# Interface edits in a nanobody designed against the acetolactate synthase 2 regulatory subunit

The target is the regulatory subunit of acetolactate synthase 2 from Ectothiorhodospira, or possibly one domain of it.

Target sequence: MNPQFQLLARPADGSLERILRTVRSRGFEVRDMHVRLDDDGHRYHVRLKVAGSRDPAMLARQLEKLCDVEHLAALHTAGAADEPANAPRMAAG

The site lies mainly on the target's β-strands, with some adjoining loops, and the binder is a 123-residue nanobody (VHH).

Starting nanobody sequence: EVKLVESGGGLVQPGGSLRLSCAASGGTSDVLSSGWYRQTPGKQRDLVADIYKDGATDYGDSVKGRFTISRDNTKNTVYLQMNSLKPEDTAVYYCARLSLTERGGRSVLKPYWGQGTQVTVSS

Structure prediction before any mutation:
């Protein structure tokens, strides 16, 4: 399984390093990473494809906890009908 | 609310070409990227191609060099040119749009999906 994420992150010192450290420390390997600073210089746009045998939802939770990560969307899920818009977001905290 | 409508799918012979279109309407949210994913029965949706707001592109490994994503900002439409099609490209192709959307006073990054268009590559 190759989980795929889109992150929006603040371009603070060490923000990209913390993202990569989190991926590695949770037992995932980076298969592809695309990083762009937007035109305004306000955010990194990080598209991240990883490989690993652990639960990708747990990786998503850990990435969302990083103070530099403003937003994360998972893009690898099958059957998008099971993602309700009003689901409790407290599952990430 | 964003509505995405795919078109251009169909049956084609190996080695042939198709061009998919995805027209967006309804939403004017802050768009990060637009793109295409594909799914075969029993498998995850996989990235095919993505185009960011600033025009940068990204492609899935198996389609790189054969497929080209483009867009027309004046029509809110994203295109996928598929060349040198192989039977393994047979799938339902979904248009996707990643947008920042307001929910309960905060911004949420949300993928919006079209209903899909079937592409079948068979001799």
């Amino acid at each position: 399984m190759n989980p795929q994420f889109q992150l929006l992150a603040r371009p603070a010192d060490g923000s990209l390093e913390r993202i990569l450290r989190t991926v590695r420390s949770r037992g995932f390997e980076v298969r592809d990473m695309h990083v762009r600073l937007d035109d305004d210089g306000h955010r990194y746009h990080v598209r991240l494809k990883v490989a690993g045998s652990r639960d990708p939802a747990m990786l998503a939770r850990q990435l969302e906890k990083l103070c530099d990560v403003e937003h994360l969307a998972a893009l690898h899920t099958a059957g998008a009908a099971d993602e309700p818009a009003n689901a409790p977001r407290m599952a990430a905290g | 609310e964003v509505k995405l409508v795919e078109s251009g799918g169909g049956l084609v012979q190996p080695g042939g070409s198709l061009r998919l279109s995805c027209a967006a309407s309804g939403g004017t949210s802050d768009v990060l990227s637009s793109g295409w994913y594909r799914q075969t029965p029993g498998k995850q949706r996989d990235l095919v191609a993505d185009i960011y707001k600033d025009g940068a592109t990204d492609y899935g490994d198996s389609v790189k060099g054969r497929f080209t994503i483009s867009r027309d900002n004046t029509k809110n439409t994203v295109y996928l040119q598929m060349n040198s099609l192989k039977p393994e490209d047979t799938a339902v192709y979904y248009c996707a749009r990643l947008s920042l959307t307001e929910r309960g006073g905060r911004s949420v990054l949300k993928p919006y999906w079209g209903q899909g268009t079937q592409v079948t590559v068979s001799s």

Numbering is sequential along each chain and follows no antibody scheme. In the starting model, the binder's CDR3 leucines L98, L100 and L109 cover a patch formed by target Q6, L8, H71, A73 and L75. CDR2 faces target R36 and R47, while L32 of CDR1 rests against target L8 and H45.

All structures and outcomes are computed rather than measured, so every statement about binding is a prediction from a modeled interface. Each round edits the reference, meaning the best nanobody so far, and is judged against it.

## Round 1: L32Q/D54V/V108E

L32Q/D54V/V108E is predicted to be harmless but no improvement, and the starting design remains the reference. Binder Q32 keeps the contact with target L8 but loses H45. Binder V54 trades a salt bridge to target R36 for packing against D39, and position 108 still only grazes target H71. As the pose shifts, target R36 gains a backbone hydrogen bond from binder T57 and a salt bridge from binder D58, which may offset the losses.

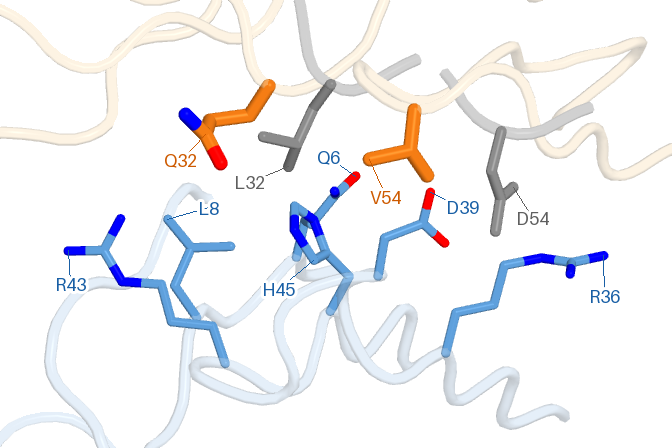
L32Q and D54V are shown near target L8, R36, D39 and H45, with old side chains in gray, new ones in orange and target residues in blue. Throughout, dashed lines are the polar contacts of just the one model drawn; the text follows the consensus of the predictions, so the two can differ.

## Round 2: Y52N/D58G/V108A

Y52N/D58G/V108A is expected to reduce affinity and is not kept. In the reference, binder Y52 lies against target R36, and binder D58 pairs with target R47. The variant cannot be placed reliably, so its contacts are unknown. Removing both a ring and a carboxylate from beside these arginines is a plausible cause, though the edits are not separated.

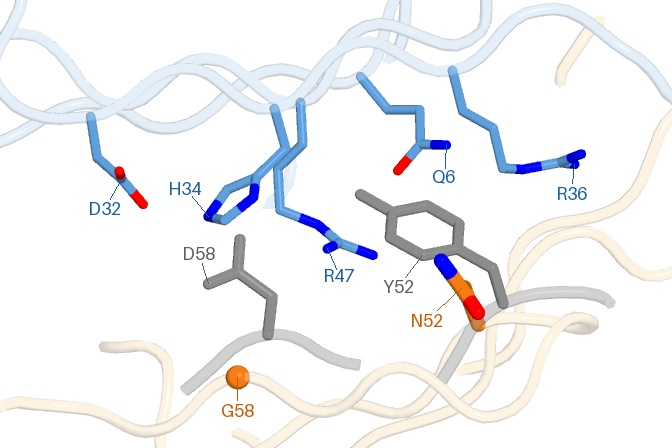
Y52N and D58G are shown with target D32, H34, R36 and R47.

## Round 3: D58N/L100S/V108I

D58N/L100S/V108I is predicted to be very harmful, so the reference stands. No dependable pose emerges. Asparagine at binder position 58 lacks the charge that paired with target R47, and serine at 100 lacks the nonpolar bulk that covered target L8 and H71. Either loss could contribute, whereas binder V108 had little contact to lose.

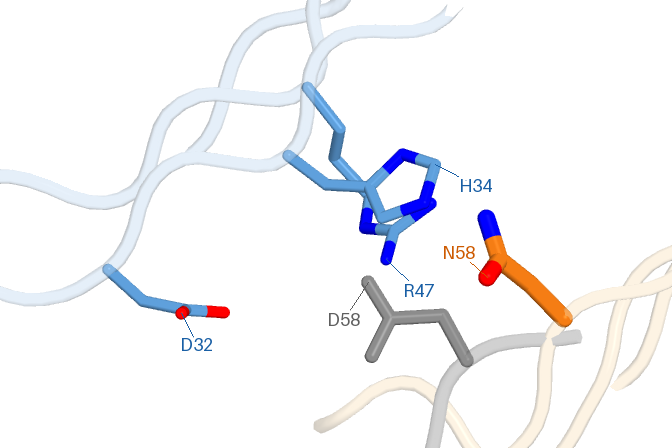
D58N is shown beside target D32, H34 and R47.

## Round 4: Y52L/D54Q/L100I

With Y52L/D54Q/L100I, affinity is expected to stay about the same, and the edits are not carried forward. Binder L52 packs against target R36 and H45, Q54 meets target D39 in place of the R36 salt bridge, and I100 retains target H71 but not L8.

In the shifted pose, binder L32 leaves target H45, and binder S107 loses its backbone hydrogen bond to target H71. Compensation may come from binder D50, which now forms a salt bridge with target R36, and binder D58, which touches that arginine and hydrogen-bonds to target H34.

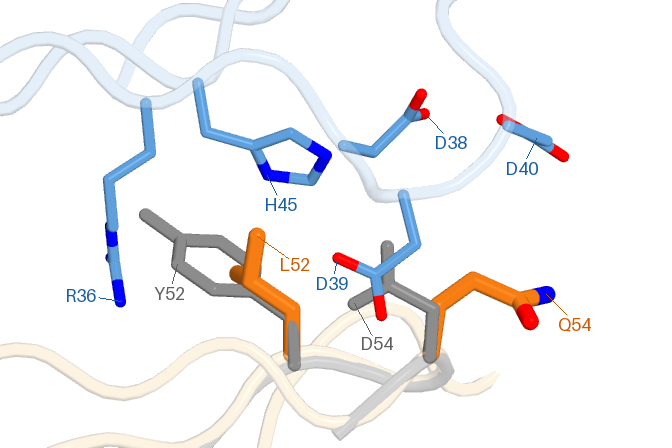
Y52L and D54Q are shown near target R36, D39 and H45, with the old binder laid onto the new pose.

## Round 5: D54T

On its own, D54T is predicted to be harmless, with no gain to displace the reference. Binder D54 forms a salt bridge with target R36 but also sits near the like charge of target D39. Threonine simply packs against D39, and the pose moves enough to break the bridge between binder D58 and target R47. Relief of repulsion may roughly balance the lost attraction.

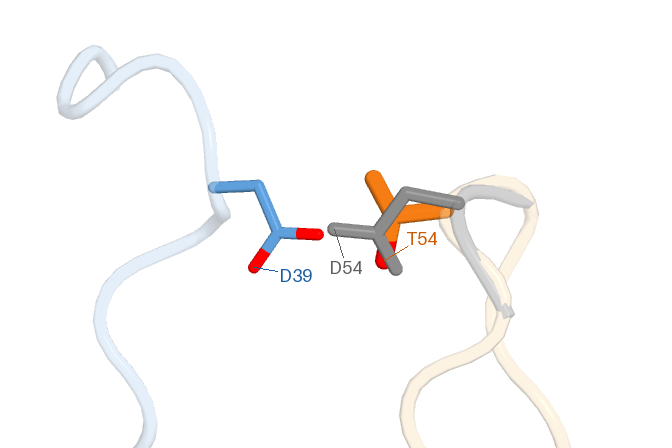
D54T is shown beside target D39, with the old binder superimposed on the new pose.

## Round 6: D58E/L98F/R103M

D58E/L98F/R103M leaves predicted affinity essentially unchanged and is not adopted. Binder E58 keeps the salt bridge to target R47, adds a hydrogen bond to H34 and no longer sits close to the acidic D32. Binder F98 covers target Q6 and L75 as leucine did, suggesting room for a larger nonpolar group. Meanwhile the pose shifts, binder position 103 loses target A85, and binder L32 loses target H45, so gains and losses may cancel.

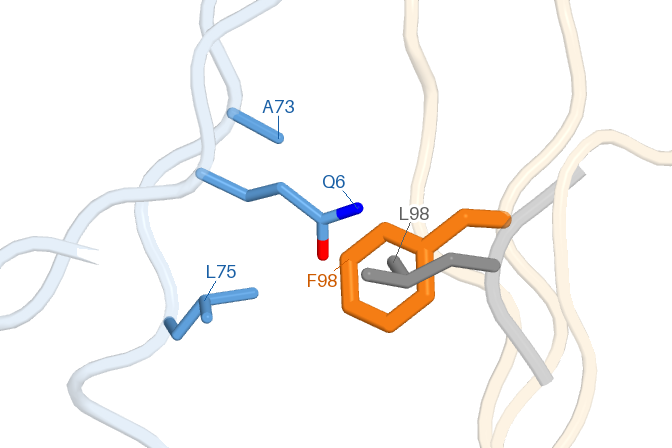
L98F is shown with target Q6, A73 and L75.

## Round 7: D58E/L98Y/L109Y

D58E/L98Y/L109Y is expected to reduce affinity sharply and is discarded. The variant has no reliable placement. Because D58E was tolerated in round 6, suspicion falls on the tyrosines, which replace binder L98 against target Q6 and L75, and binder L109 against target L8, H71 and A73. A buried hydroxyl at 98 or excess bulk at 109 could disturb this packing.

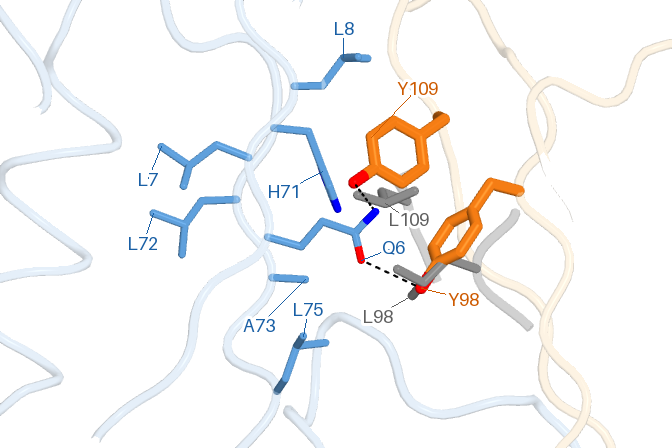
L109Y and L98Y are shown among target Q6, L8, H71, A73 and L75.

## Round 8: P111A

P111A is predicted to be harmless, without benefit, and the reference keeps its proline. Binder P111 only skims target A73, A74 and L75, and alanine likewise just brushes the latter two. A shift in pose brings binder D58 against target H34 and binder W113 against target A78. The rigid proline ring appears dispensable.

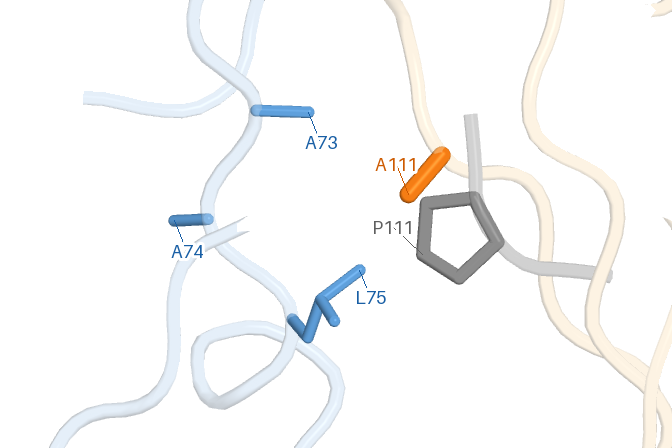
P111A is shown next to target A73, A74 and L75.

## Round 9: D30E/Y52R/L109S

A large reduction in affinity is expected from D30E/Y52R/L109S, which is set aside. With no trustworthy pose, the explanation rests on the reference, where binder D30 has no stable contact. Arginine at 52 would bring positive charge up to target R36, and serine at 109 would withdraw nonpolar cover from target L8, H71 and A73. Either or both could be responsible.

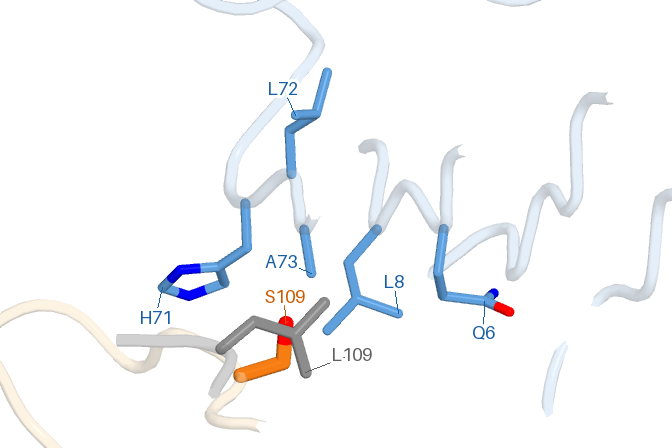
L109S is shown near target L8, H71 and A73, with the variant laid onto the earlier design's pose.

## Round 10: L98N

The single edit L98N is predicted to be harmful, and leucine stays. Binder L98 packs against target Q6 and L75, whereas the asparagine variant finds no convincing pose. Asparagine is close to leucine in size but polar, and burying its amide is costly without hydrogen-bond partners. Together with the tolerated phenylalanine of round 6, this suggests a need for nonpolar surface here.

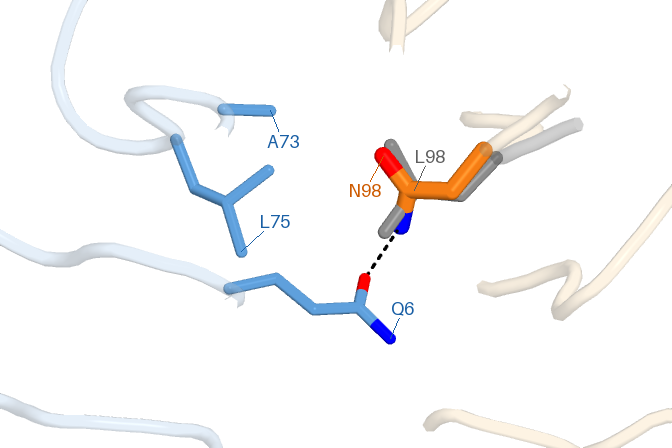
L98N is shown with target Q6, A73 and L75.

## Round 11: P111F

P111F is expected to enhance affinity, and the variant becomes the reference. Where proline hardly reached the target, binder F111 packs against target Q6, A73, A74 and L75 in an adjusted pose. The benefit belongs to this edit alone. The small target alanines probably leave space that a phenyl ring can fill and that neither proline nor alanine could.

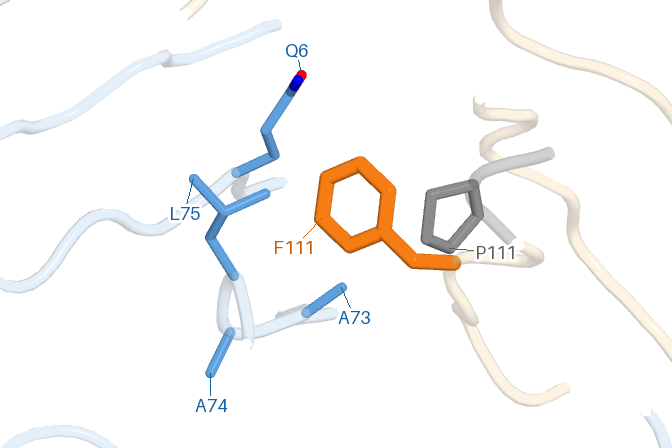
P111F is shown with target Q6, A73, A74 and L75.

## Round 12: Y52P/R103M/F111D

Y52P/R103M/F111D is predicted to be severely harmful and is not retained. The complex cannot be modeled with confidence. Aspartate at 111 substitutes a charge for the ring lying on target Q6, A73, A74 and L75. Proline at 52 may distort the backbone, and it removes a tyrosine that in this reference both touches target R36 and hydrogen-bonds to target R47. Binder R103 merely brushes target E83, making its replacement a less likely cause.

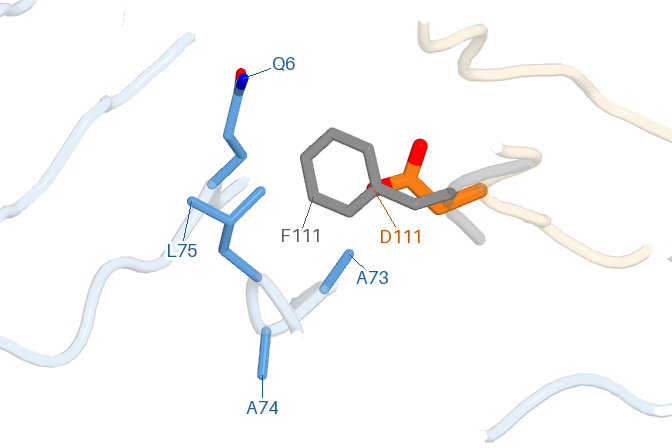
F111D is shown near target Q6, A73, A74 and L75, with the variant placed on the earlier design's pose.

## Round 13: D58E/R103Q/S107T

D58E/R103Q/S107T is predicted to be helpful, and all three edits join P111F in the reference. Binder S107 had only marginal contact with target H71 in the preceding reference, while T107 packs against it and makes a backbone hydrogen bond. Binder E58 preserves the salt bridge to target R47, and Q103 has no lasting contact. Threonine's extra methyl group may help seat the loop, but no variant isolates its contribution.

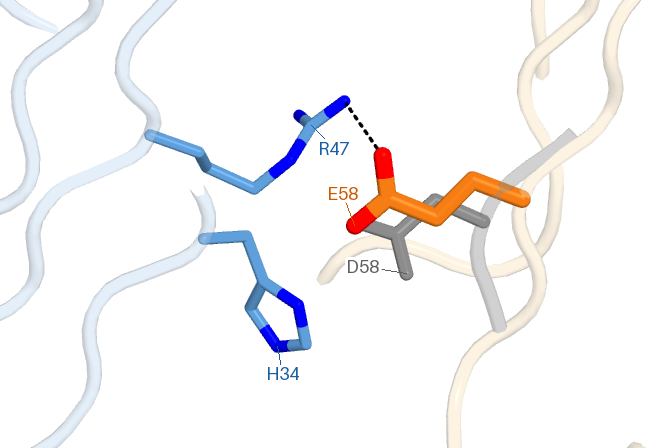
D58E is shown beside target H34 and R47.

## Round 14: Y52L

Made alone, Y52L is expected to reduce affinity, so tyrosine is retained. Leucine still packs against target R36 and H45, and binder A56 gains contact with R36, but the hydrogen bond to target R47 disappears. That bond is the likely difference. The same edit was tolerated in round 4, where it came with other edits and the reference tyrosine had no such bond to lose.

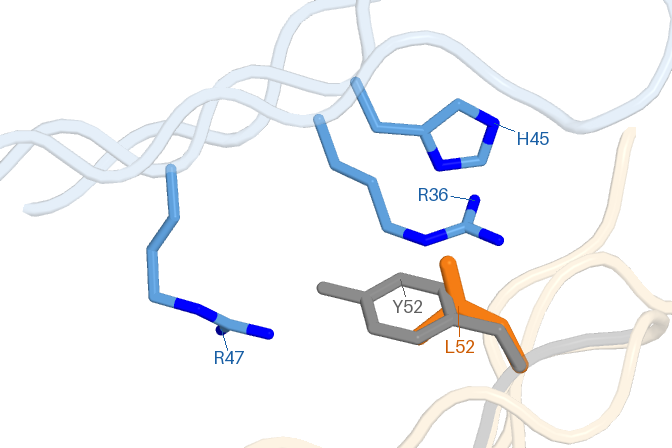
Y52L is shown with target R36, H45 and R47.

## Round 15: Y52E/L98I/L109F

Y52E/L98I/L109F is predicted to be strongly harmful, leaving the reference unchanged. No credible pose is obtained. Glutamate at 52 could complement the target arginines in charge, but it lacks tyrosine's broad ring. Isoleucine at 98 alters the shape presented to target Q6, and phenylalanine at 109 may crowd target L8, H71, L72 and A73. Their separate effects are unresolved.

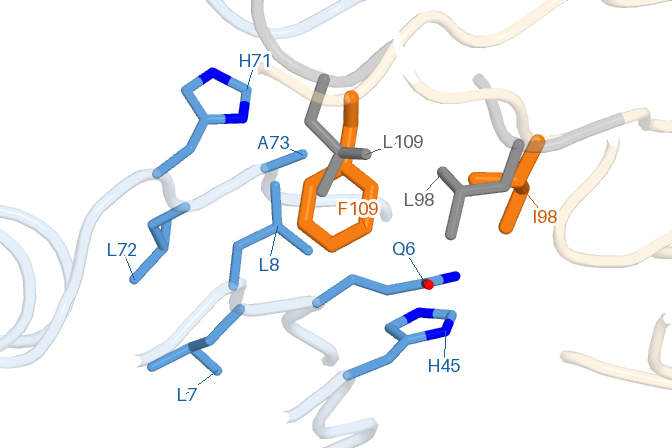
L109F and L98I are shown among target Q6, L8, H71, L72 and A73.

## Round 16: E58T/L100T/T107Q

E58T/L100T/T107Q is expected to reduce affinity greatly and is dropped. Binder T58 touches target H34 but forms no salt bridge with R47. Binder T100 keeps target H71 but loses L8, and binder Q107 gives up both the packing and the backbone hydrogen bond at target H71, barely reaching it. The decline may reflect these losses combined.

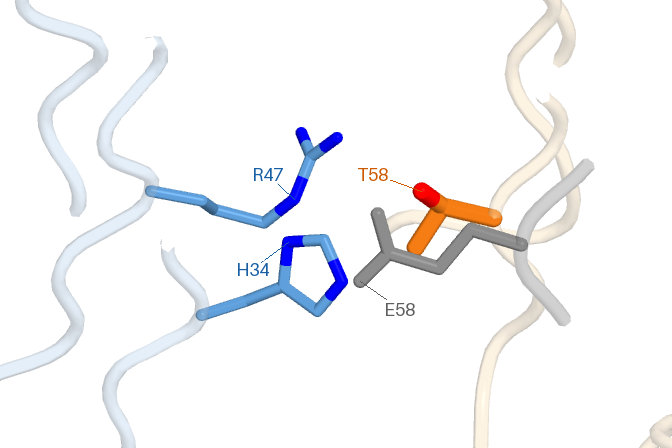
E58T is shown beside target H34 and R47.

## Round 17: L32V/Q103R/K110E

L32V/Q103R/K110E is predicted to be helpful and gives the new reference. Binder V32 packs against target L8 as leucine did, and the restored R103 makes no persistent contact. Binder E110 lightly touches target P88, where lysine had no steady partner. Elsewhere, binder D54 gains a hydrogen bond to the backbone of target D39. The contacts at the edited positions do not explain the gain, which may be indirect.

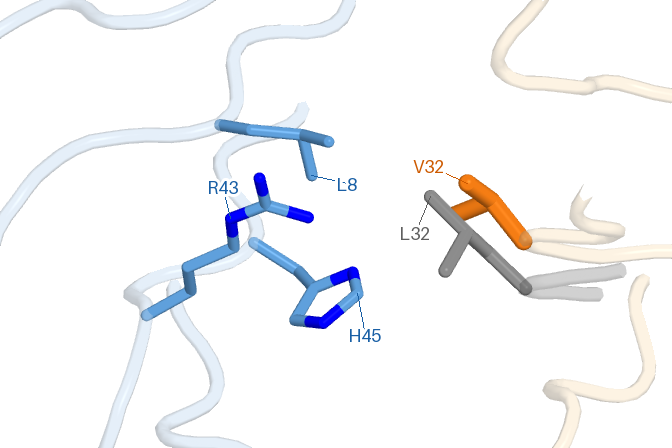
L32V is shown with target L8, R43 and H45.

## The best design and what the target favors

The round 17 variant is the best overall, with predicted binding far better than that of the start. Its net edits are L32V/D58E/S107T/K110E/P111F, and its interface is modeled with confidence.

Final nanobody sequence: EVKLVESGGGLVQPGGSLRLSCAASGGTSDVVSSGWYRQTPGKQRDLVADIYKDGATEYGDSVKGRFTISRDNTKNTVYLQMNSLKPEDTAVYYCARLSLTERGGRTVLEFYWGQGTQVTVSS

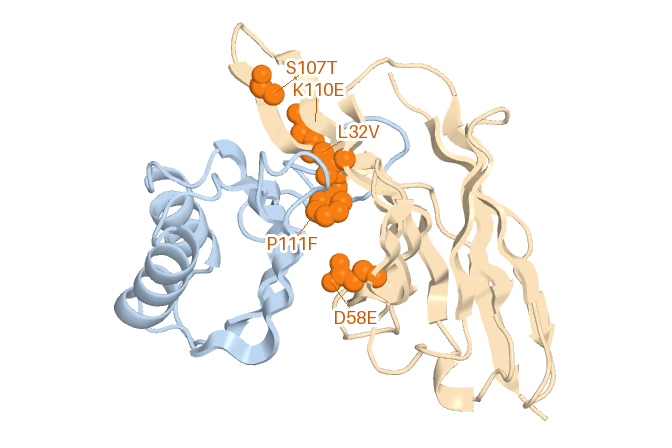
The whole final complex is shown with the target in pale blue, the binder in pale orange and the side chains that differ from the start as orange spheres.

The predictions favor a nonpolar CDR3 surface over target Q6, L8 and H71 through L75. The clearest evidence is for phenylalanine at binder position 111 and a nonpolar residue such as leucine at 98, both supported by single edits. Binder L100 and L109 cover target L8 and H71, flanked by V32 on L8 and T107 on H71, although these positions are only ever edited in combination.

Opposite target R36 and R47, the predictions favor an aromatic and acidic CDR2. Binder Y52 supplies both packing and a hydrogen bond, while D50 and E58 pair with target R47. Binder D54 pairs with target R36, but this position also accepts a neutral side chain, perhaps because target D39 is close. The final model includes framework contacts that no round tests, among them hydrogen bonds from binder Y37 to target Q6 and R47 and a salt bridge from binder D46 to target K49.

The predictions argue against asparagine at binder position 98 and against replacing Y52 once it bonds to target R47. With less certainty, since the edits come in groups, they also disfavor small polar or charged residues at 100, 109 and 111, aromatic rings at 109, glutamine at 107, and loss of the acid at 58.